# Recognition of a DUF4160 protein by a helical minibinder

A lone tyrosine marks the helical part of the binding site on the target, a DUF4160 domain-containing protein from Rhodospirillaceae. The site also takes in a short, nonpolar strand near the target's N terminus and the loops on either side. All structures and binding effects described here are model predictions, and experiments might show something different.

Target sequence: MPTLLVFNGFKLRLYFGDHGVPHVHLISADCAAVIAIETGEVITGDAPAAALETAHAYVAANRDALLTLWRK

Starting minibinder, 89 residues: QHFFASSRERRIFLAGNAEFLRAYFRALDESGGDTRKAARAAFRAMSRVMSEDKSESFRRLAVENARVNAELFGDEEGYEEFAREYLSQ

Predicted starting complex, target first:
């Protein structure tokens, strides 16, 4: 279960062998959100706006690398 | 909700983590699949970008994410070099 990024009690994770559109998980003790890699949009769940903004910026900066990791 | 001390620190954090992945895959391609060389190049690139912020709280965050990268890409020596270079003087 690879973790990509950690900040302020949040983790951004990519699960190998998962189904559907390429996505990452933004997770904390209190929330979970699924974010589409190609768009940066929340597919399901919720998280504080500041955490979503950070995750969105990370995904946008690393889209190609994240898609490479997703396919492996 | 303020996860970073400033917008500058947020920018450096994101840039450093982005530079790790960019340098990793570039070096992996250039070396014909040598994951150890790729990880070493990635840690050095991350260290260079993150060195723009020397505050103690930011350094702890940077080291935490370097450990995450070591676990994901399997290079403990690369992490040790990052920690030595980034945290020293």
């Amino acid at each position: 279960m690879p973790t990509l990024l950690v900040f302020n009690g949040f983790k951004l994770r990519l699960y190998f062998g998962d189904h559907g559109v390429p996505h990452v998980h933004l997770i904390s003790a209190d929330c979970a959100a699924v974010i589409a890699i190609e768009t940066g949009e929340v597919i399901t769940g919720d998280a504080p706006a500041a955490a979503l903004e950070t995750a969105h910026a990370y995904v946008a900066a690393n889209r190609d690398a994240l898609l490479t990791l997703w396919r492996k | 909700q303020h996860f970073f001390a400033s917008s500058r620190e947020r920018r450096i954090f994101l840039a450093g983590n982005a530079e790790f992945l960019r340098a990793y895959f570039r070096a992996l391609d250039e070396s014909g699949g040598d994951t150890r060389k790729a990880a070493r190049a990635a840690f050095r690139a991350m260290s260079r970008v993150m060195s723009e912020d020397k505050s103690e709280s930011f350094r702890r965050l940077a080291v935490e994410n370097a450990r995450v990268n070591a676990e994901l890409f399997g290079d403990e020596e690369g992490y040790e070099e990052f920690a030595r270079e980034y945290l020293s003087q």

The binder's helix 1 spans the target's strand and helical face, including that tyrosine, Tyr58. Its helix 3 meets the strand, and its N-terminal loop lies near target Asn8. Each round makes one or more replacements in the reference, meaning the best binder so far, and is judged against it.

## The helical face and the edge of the site

Round 1 makes p.Leu21Ser in helix 1, where the leucine rests against target Asn62 and Ala65. The variant is expected to be a much weaker binder. No reliable bound arrangement emerges, which suggests that a small, polar serine cannot supply the packing that leucine provides.

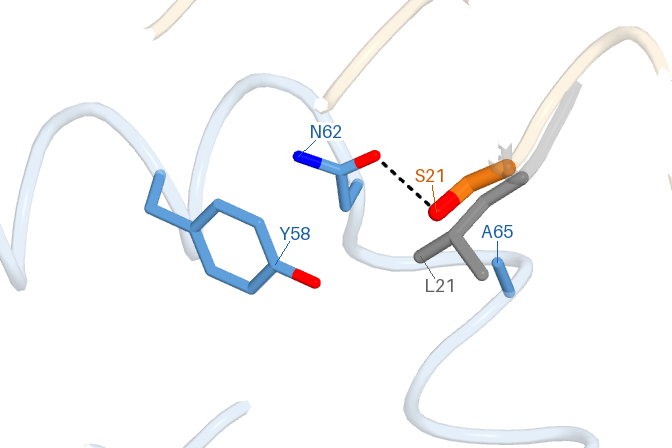
The p.Leu21Ser replacement, with the old side chain in gray, the new one in orange, and target Tyr58, Asn62 and Ala65 in blue. Each close-up shows one of several predicted models, with close polar atoms joined by dashes; the description keeps to bonds found in a majority of the models.

Round 2 combines p.Ser7Arg, p.Leu21Phe and p.Asn69Tyr. Binder Ser7 in helix 1 has no lasting contact, Leu21 meets target Asn62 and Ala65, and binder Asn69 in helix 3 grazes target Leu4. A weaker binder is expected. Phe21 trades target Asn62 for Leu69, Arg7 finds no steady partner, and Tyr69 only brushes target Leu4 and Tyr58. Binder Phe4 also loosens from target Thr54. The ring at position 21 may fit less well than leucine, but no single replacement can be blamed.

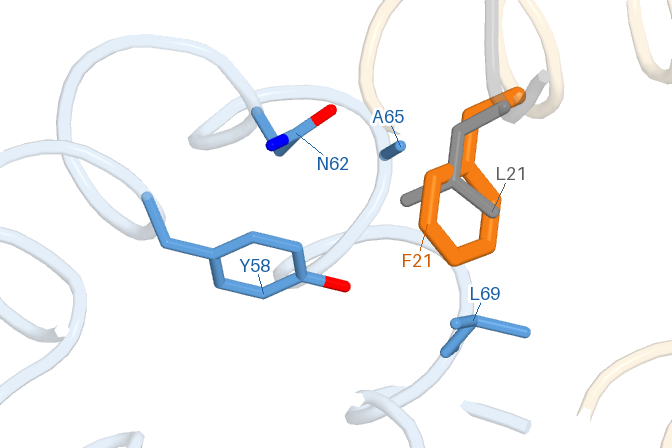
The p.Leu21Phe replacement beside target Tyr58, Asn62, Ala65 and Leu69.

Round 3 tests p.Leu72Val in helix 3, where the leucine touches target Pro2. This design is expected to be a comparable binder, and the reference stays. Valine keeps that contact and adds target Leu4, while binder Phe73 reaches target Leu69. This edge apparently tolerates a shorter nonpolar side chain.

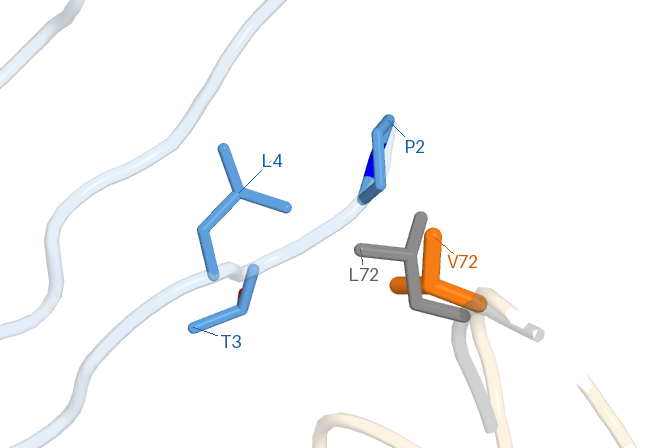
The p.Leu72Val replacement beside target Pro2, Thr3 and Leu4.

In round 4, p.Phe25Tyr alters a helix 1 ring lying against target Ala65, Thr68 and Leu69. The result is expected to be a weaker binder. Tyrosine loses target Leu69, and binder Phe4 again slips from target Thr54. The added hydroxyl, which is costly to bury without a partner, may shift the ring away from the leucine.

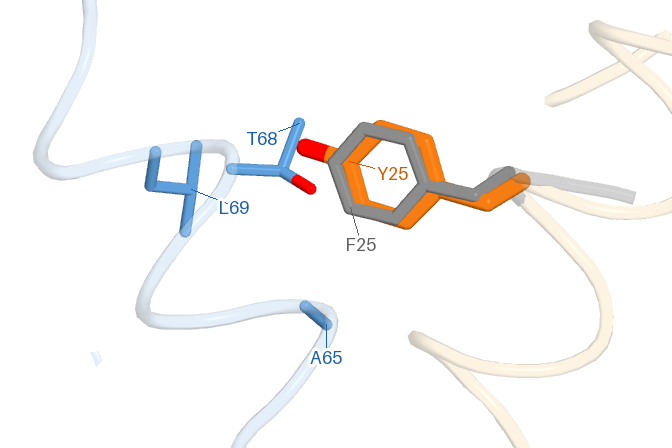
The p.Phe25Tyr replacement beside target Ala65, Thr68 and Leu69.

## The middle of helix 1 and neighbouring helix 2

Round 5 brings p.Phe13Tyr to a helix 1 ring that sits on Leu5 and Phe7 of the target's strand. The expectation is a far weaker binder. The complex cannot be modelled with confidence, plausibly because this nonpolar patch offers a hydroxyl neither room nor a hydrogen bond.

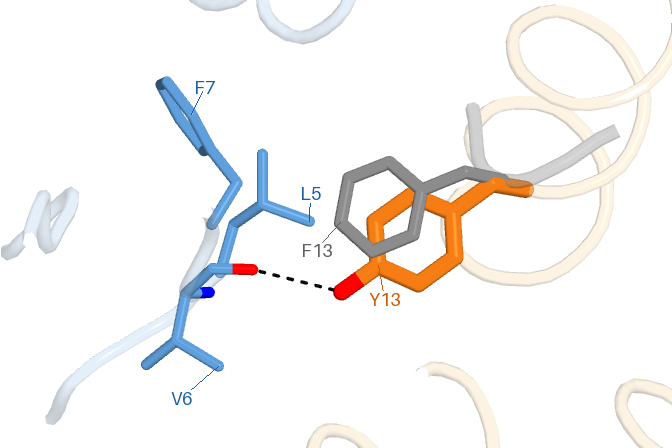
The p.Phe13Tyr replacement beside target Leu5, Val6 and Phe7.

Round 6 makes p.Ala39Ser in helix 2, at a position with no persistent target contact. The variant is expected to be a stronger binder and becomes the reference. Serine likewise stays clear of the target, so the contacts do not explain the gain. Binder Phe4 loosens from target Thr54 here too, making that loss a doubtful explanation for the earlier setbacks.

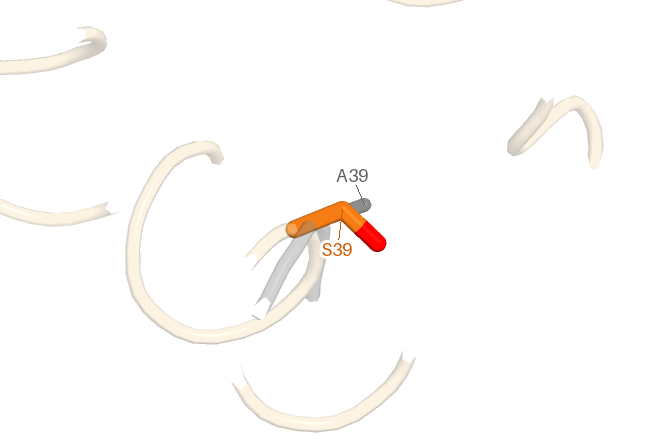
The p.Ala39Ser replacement, with no target residue near enough to draw.

Round 7 introduces p.Leu14Trp where helix 1 leans on target Tyr58. A much weaker binder is expected, and no dependable placement is found. Leucine can lie snugly against an aromatic ring, whereas tryptophan's rigid indole probably needs more space than is available.

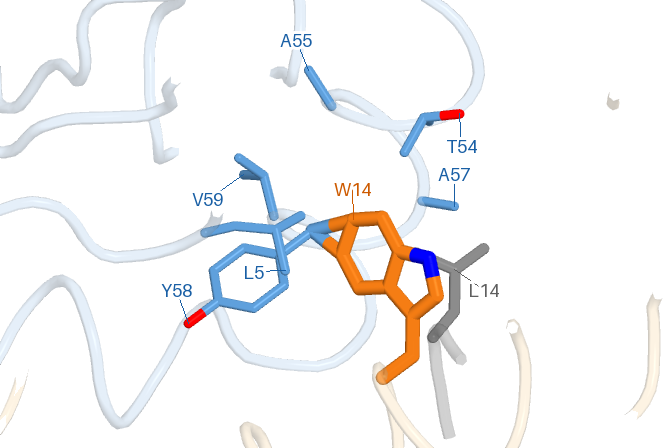
The p.Leu14Trp replacement among target residues including Leu5, Thr54, Ala57 and Tyr58.

Round 8 applies p.Phe13Gly to the ring covering target Leu5 and Phe7. This design is expected to be a far weaker binder, and its bound position is uncertain. Glycine removes the side chain and may also destabilize the helix. Together with round 5, this suggests that the position needs bulk without added polarity.

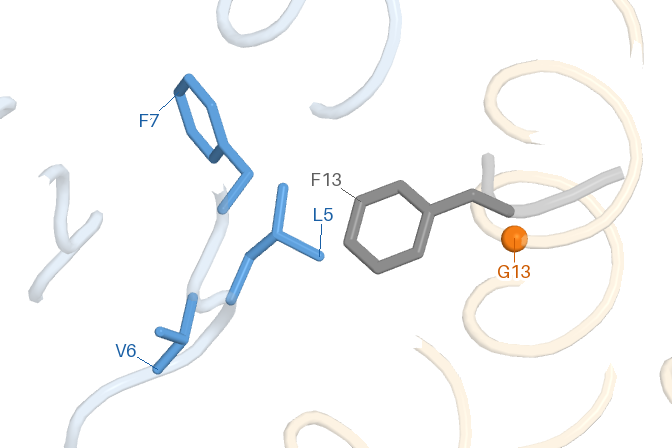
The p.Phe13Gly replacement beside target Leu5, Val6 and Phe7.

## The binder's loop and the target's strand

Round 9 makes p.Phe4Tyr in the binder's loop, where the ring now only skims target Phe7, Asn8 and Thr54. The variant is expected to be a weaker binder. Tyrosine settles against target Thr54, but binder Phe3 loses its packing with target Phe7 and Ala51. The hydroxyl may push the loop into a less favorable arrangement.

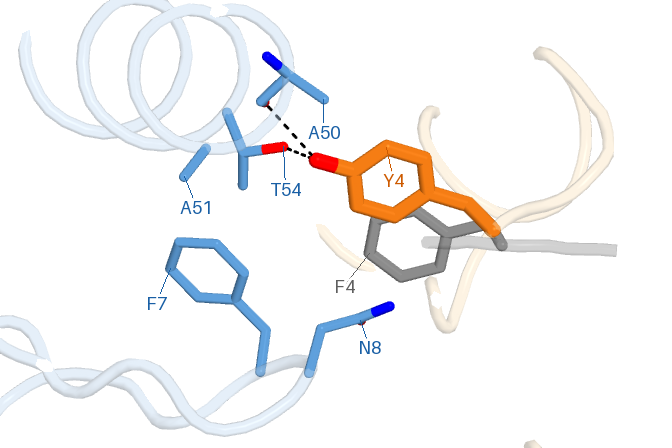
The p.Phe4Tyr replacement beside target Phe7, Asn8, Ala50, Ala51 and Thr54.

In round 10, p.Asn65His changes a helix 3 residue that lies against target Val6 and hydrogen-bonds to its backbone. A much weaker binder is expected, with no convincing complex. Hydrogen bonds to a strand demand precise geometry, which the larger imidazole probably cannot reproduce in place of the amide.

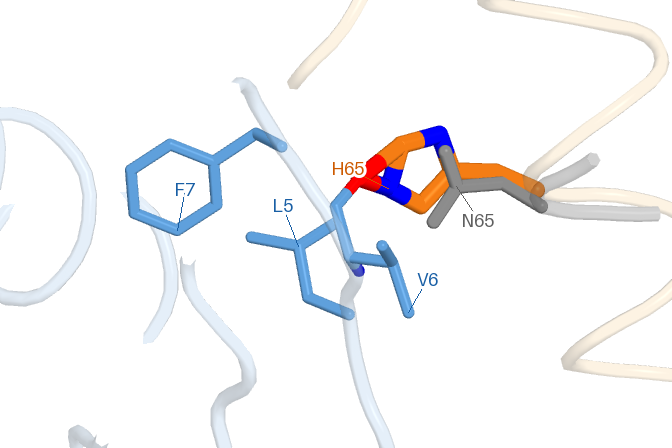
The p.Asn65His replacement beside target Leu5, Val6 and Phe7.

Round 11 tests p.Phe3Ala. This loop phenylalanine contacts target Phe7, Asn8, Phe10, Ala50 and Ala51, and its backbone hydrogen-bonds to that asparagine. The new design is expected to be a stronger binder and takes over as the reference. Alanine merely grazes target Asn8, but binder Phe4 now rests on target Phe7, and binder Arg10 gains a hydrogen bond to target Thr54. Removing a well-connected ring may let its neighbours fit better.

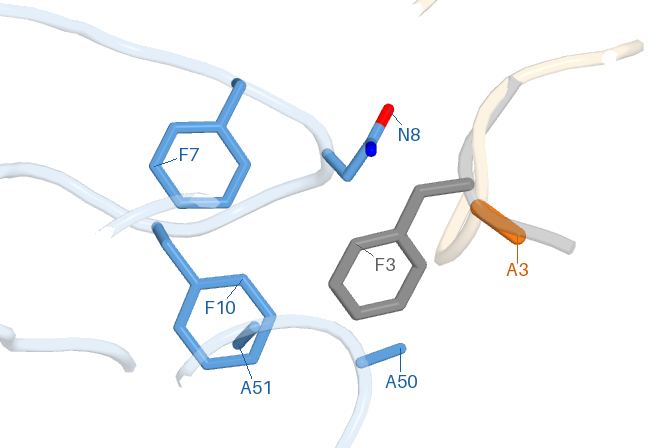
The p.Phe3Ala replacement beside target Phe7, Asn8, Phe10, Ala50 and Ala51.

## Across the binder's helices and N terminus

Round 12 makes p.Glu85Asp in helix 4, where the glutamate has no stable target contact. An equally good binder, or nearly so, is expected, and the reference is unchanged. Aspartate keeps the charge and also lacks a target partner, so the shortening probably matters little.

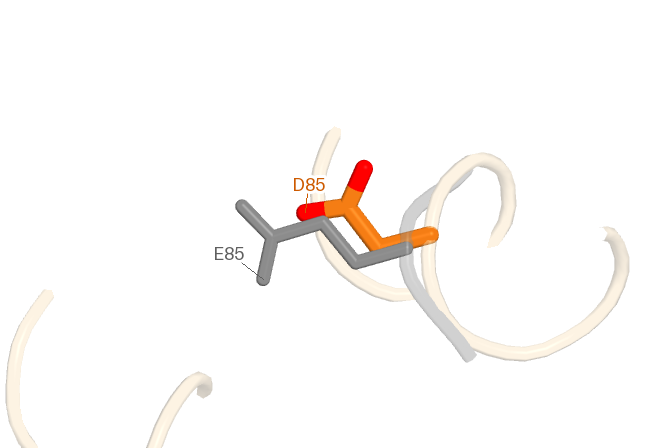
The p.Glu85Asp replacement, with no target residue close enough to show.

Round 13 introduces p.Asn17Ala in helix 1, where the asparagine currently touches target Leu5. The variant is expected to be a similar binder and is not carried forward. Alanine meets target Tyr58 instead, suggesting that the amide is dispensable and one modest contact can substitute for another.

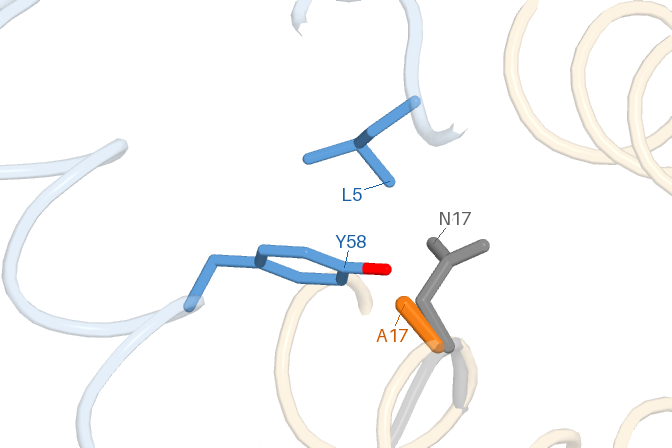
The p.Asn17Ala replacement beside target Leu5 and Tyr58.

Round 14 joins p.Gln1Gly, p.Ala3Tyr and p.Leu21Lys. In the binder's loop, Gln1 brushes target Asn8 and Gly9, and Ala3 brushes the same asparagine. Binder Leu21 sits against target Asn62 and Ala65. The combination is expected to be a far weaker binder, and it yields no trustworthy arrangement. Burying a charge at position 21 is a plausible cause, consistent with round 1, though the loop replacements may contribute.

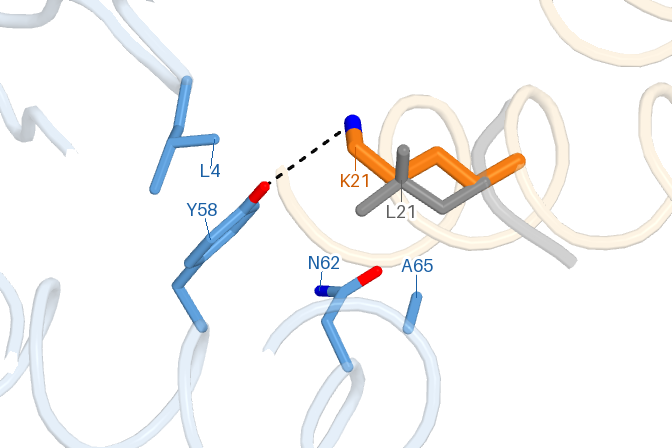
The p.Leu21Lys replacement beside target Leu4, Tyr58, Asn62 and Ala65.

Round 15 combines p.Arg10Gln in helix 1 with p.Leu61Met and p.Leu72Ser in helix 3. The arginine lies along target Glu53, hydrogen-bonding to its backbone and to target Thr54. Binder Leu61 skims target Val6 and Phe7, and binder Leu72 touches target Pro2. Here the expectation is a much weaker binder.

Gln10 only grazes target Glu53, Thr54 and Ala57, and Met61 brushes target Asn8. Ser72 keeps target Pro2 and hydrogen-bonds to the backbone of target Thr3. Binder Leu14 and Asn17 gain packing with target Ala57 and Tyr58, respectively, while binder Phe4, Asn65 and Val68 lose packing along the strand. The missing arginine hydrogen bonds may matter most, but their effect is not isolated.

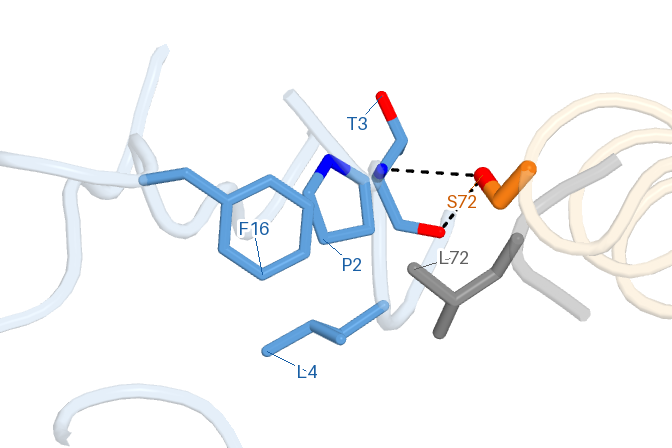
The p.Leu72Ser replacement beside target Pro2, Thr3, Leu4 and Phe16.

Round 16 brings together p.Ala3Ser, p.Ala15Arg and p.Ala27Thr. The loop alanine lightly touches target Asn8, while the helix 1 alanines have no steady contact. The design is expected to be a stronger binder and becomes the reference. Ser3 keeps the same light touch, and neither Arg15 nor Thr27 engages the target. The contacts leave the gain unexplained, and credit belongs only to the set.

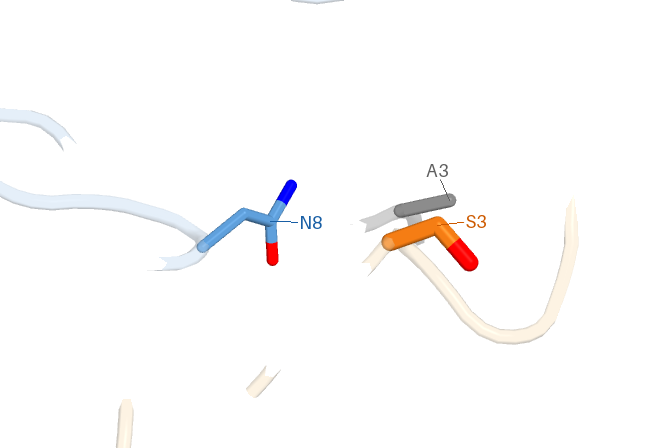
The p.Ala3Ser replacement beside target Asn8.

## The assembled interface

The best design overall comes from round 16: QHSFASSRERRIFLRGNAEFLRAYFRTLDESGGDTRKASRAAFRAMSRVMSEDKSESFRRLAVENARVNAELFGDEEGYEEFAREYLSQ

It carries p.Phe3Ser (by way of alanine), p.Ala15Arg, p.Ala27Thr and p.Ala39Ser. It is expected to be a much stronger binder than the starting design, and its interface is predicted with confidence.

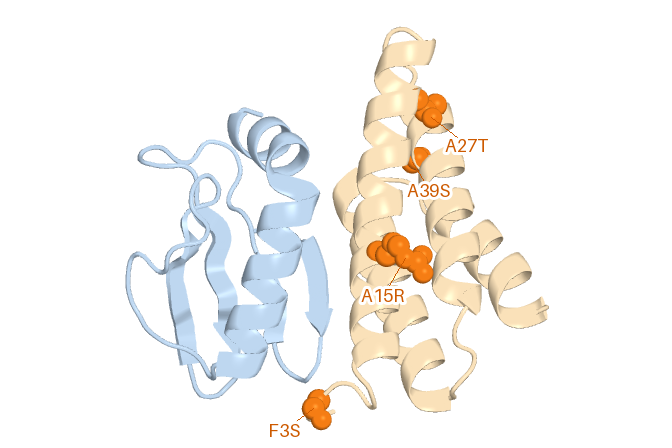
The final complex, with the target in pale blue, the binder in pale orange, and side chains that differ from the start as orange spheres.

The predictions favor a closely fitted nonpolar stripe on binder helix 1: Phe13 on target Leu5 and Phe7, Leu14 on target Tyr58, and Leu21 and Phe25 around target Ala65. They also favor keeping the hydrogen bonds from binder Asn65 to the target's strand and, less certainly, from binder Arg10 to target Glu53 and Thr54. Binder Glu64 and Val68 line the strand but remain untested.

In the binder's loop, the preference is for a small residue at position 3 beside phenylalanine at 4. Alanine at 17 and valine at 72 appear tolerated. The predictions argue against a hydroxyl on the rings at 4, 13 or 25, glycine at 13, tryptophan at 14, a small polar residue or possibly a charge at 21, and histidine at 65.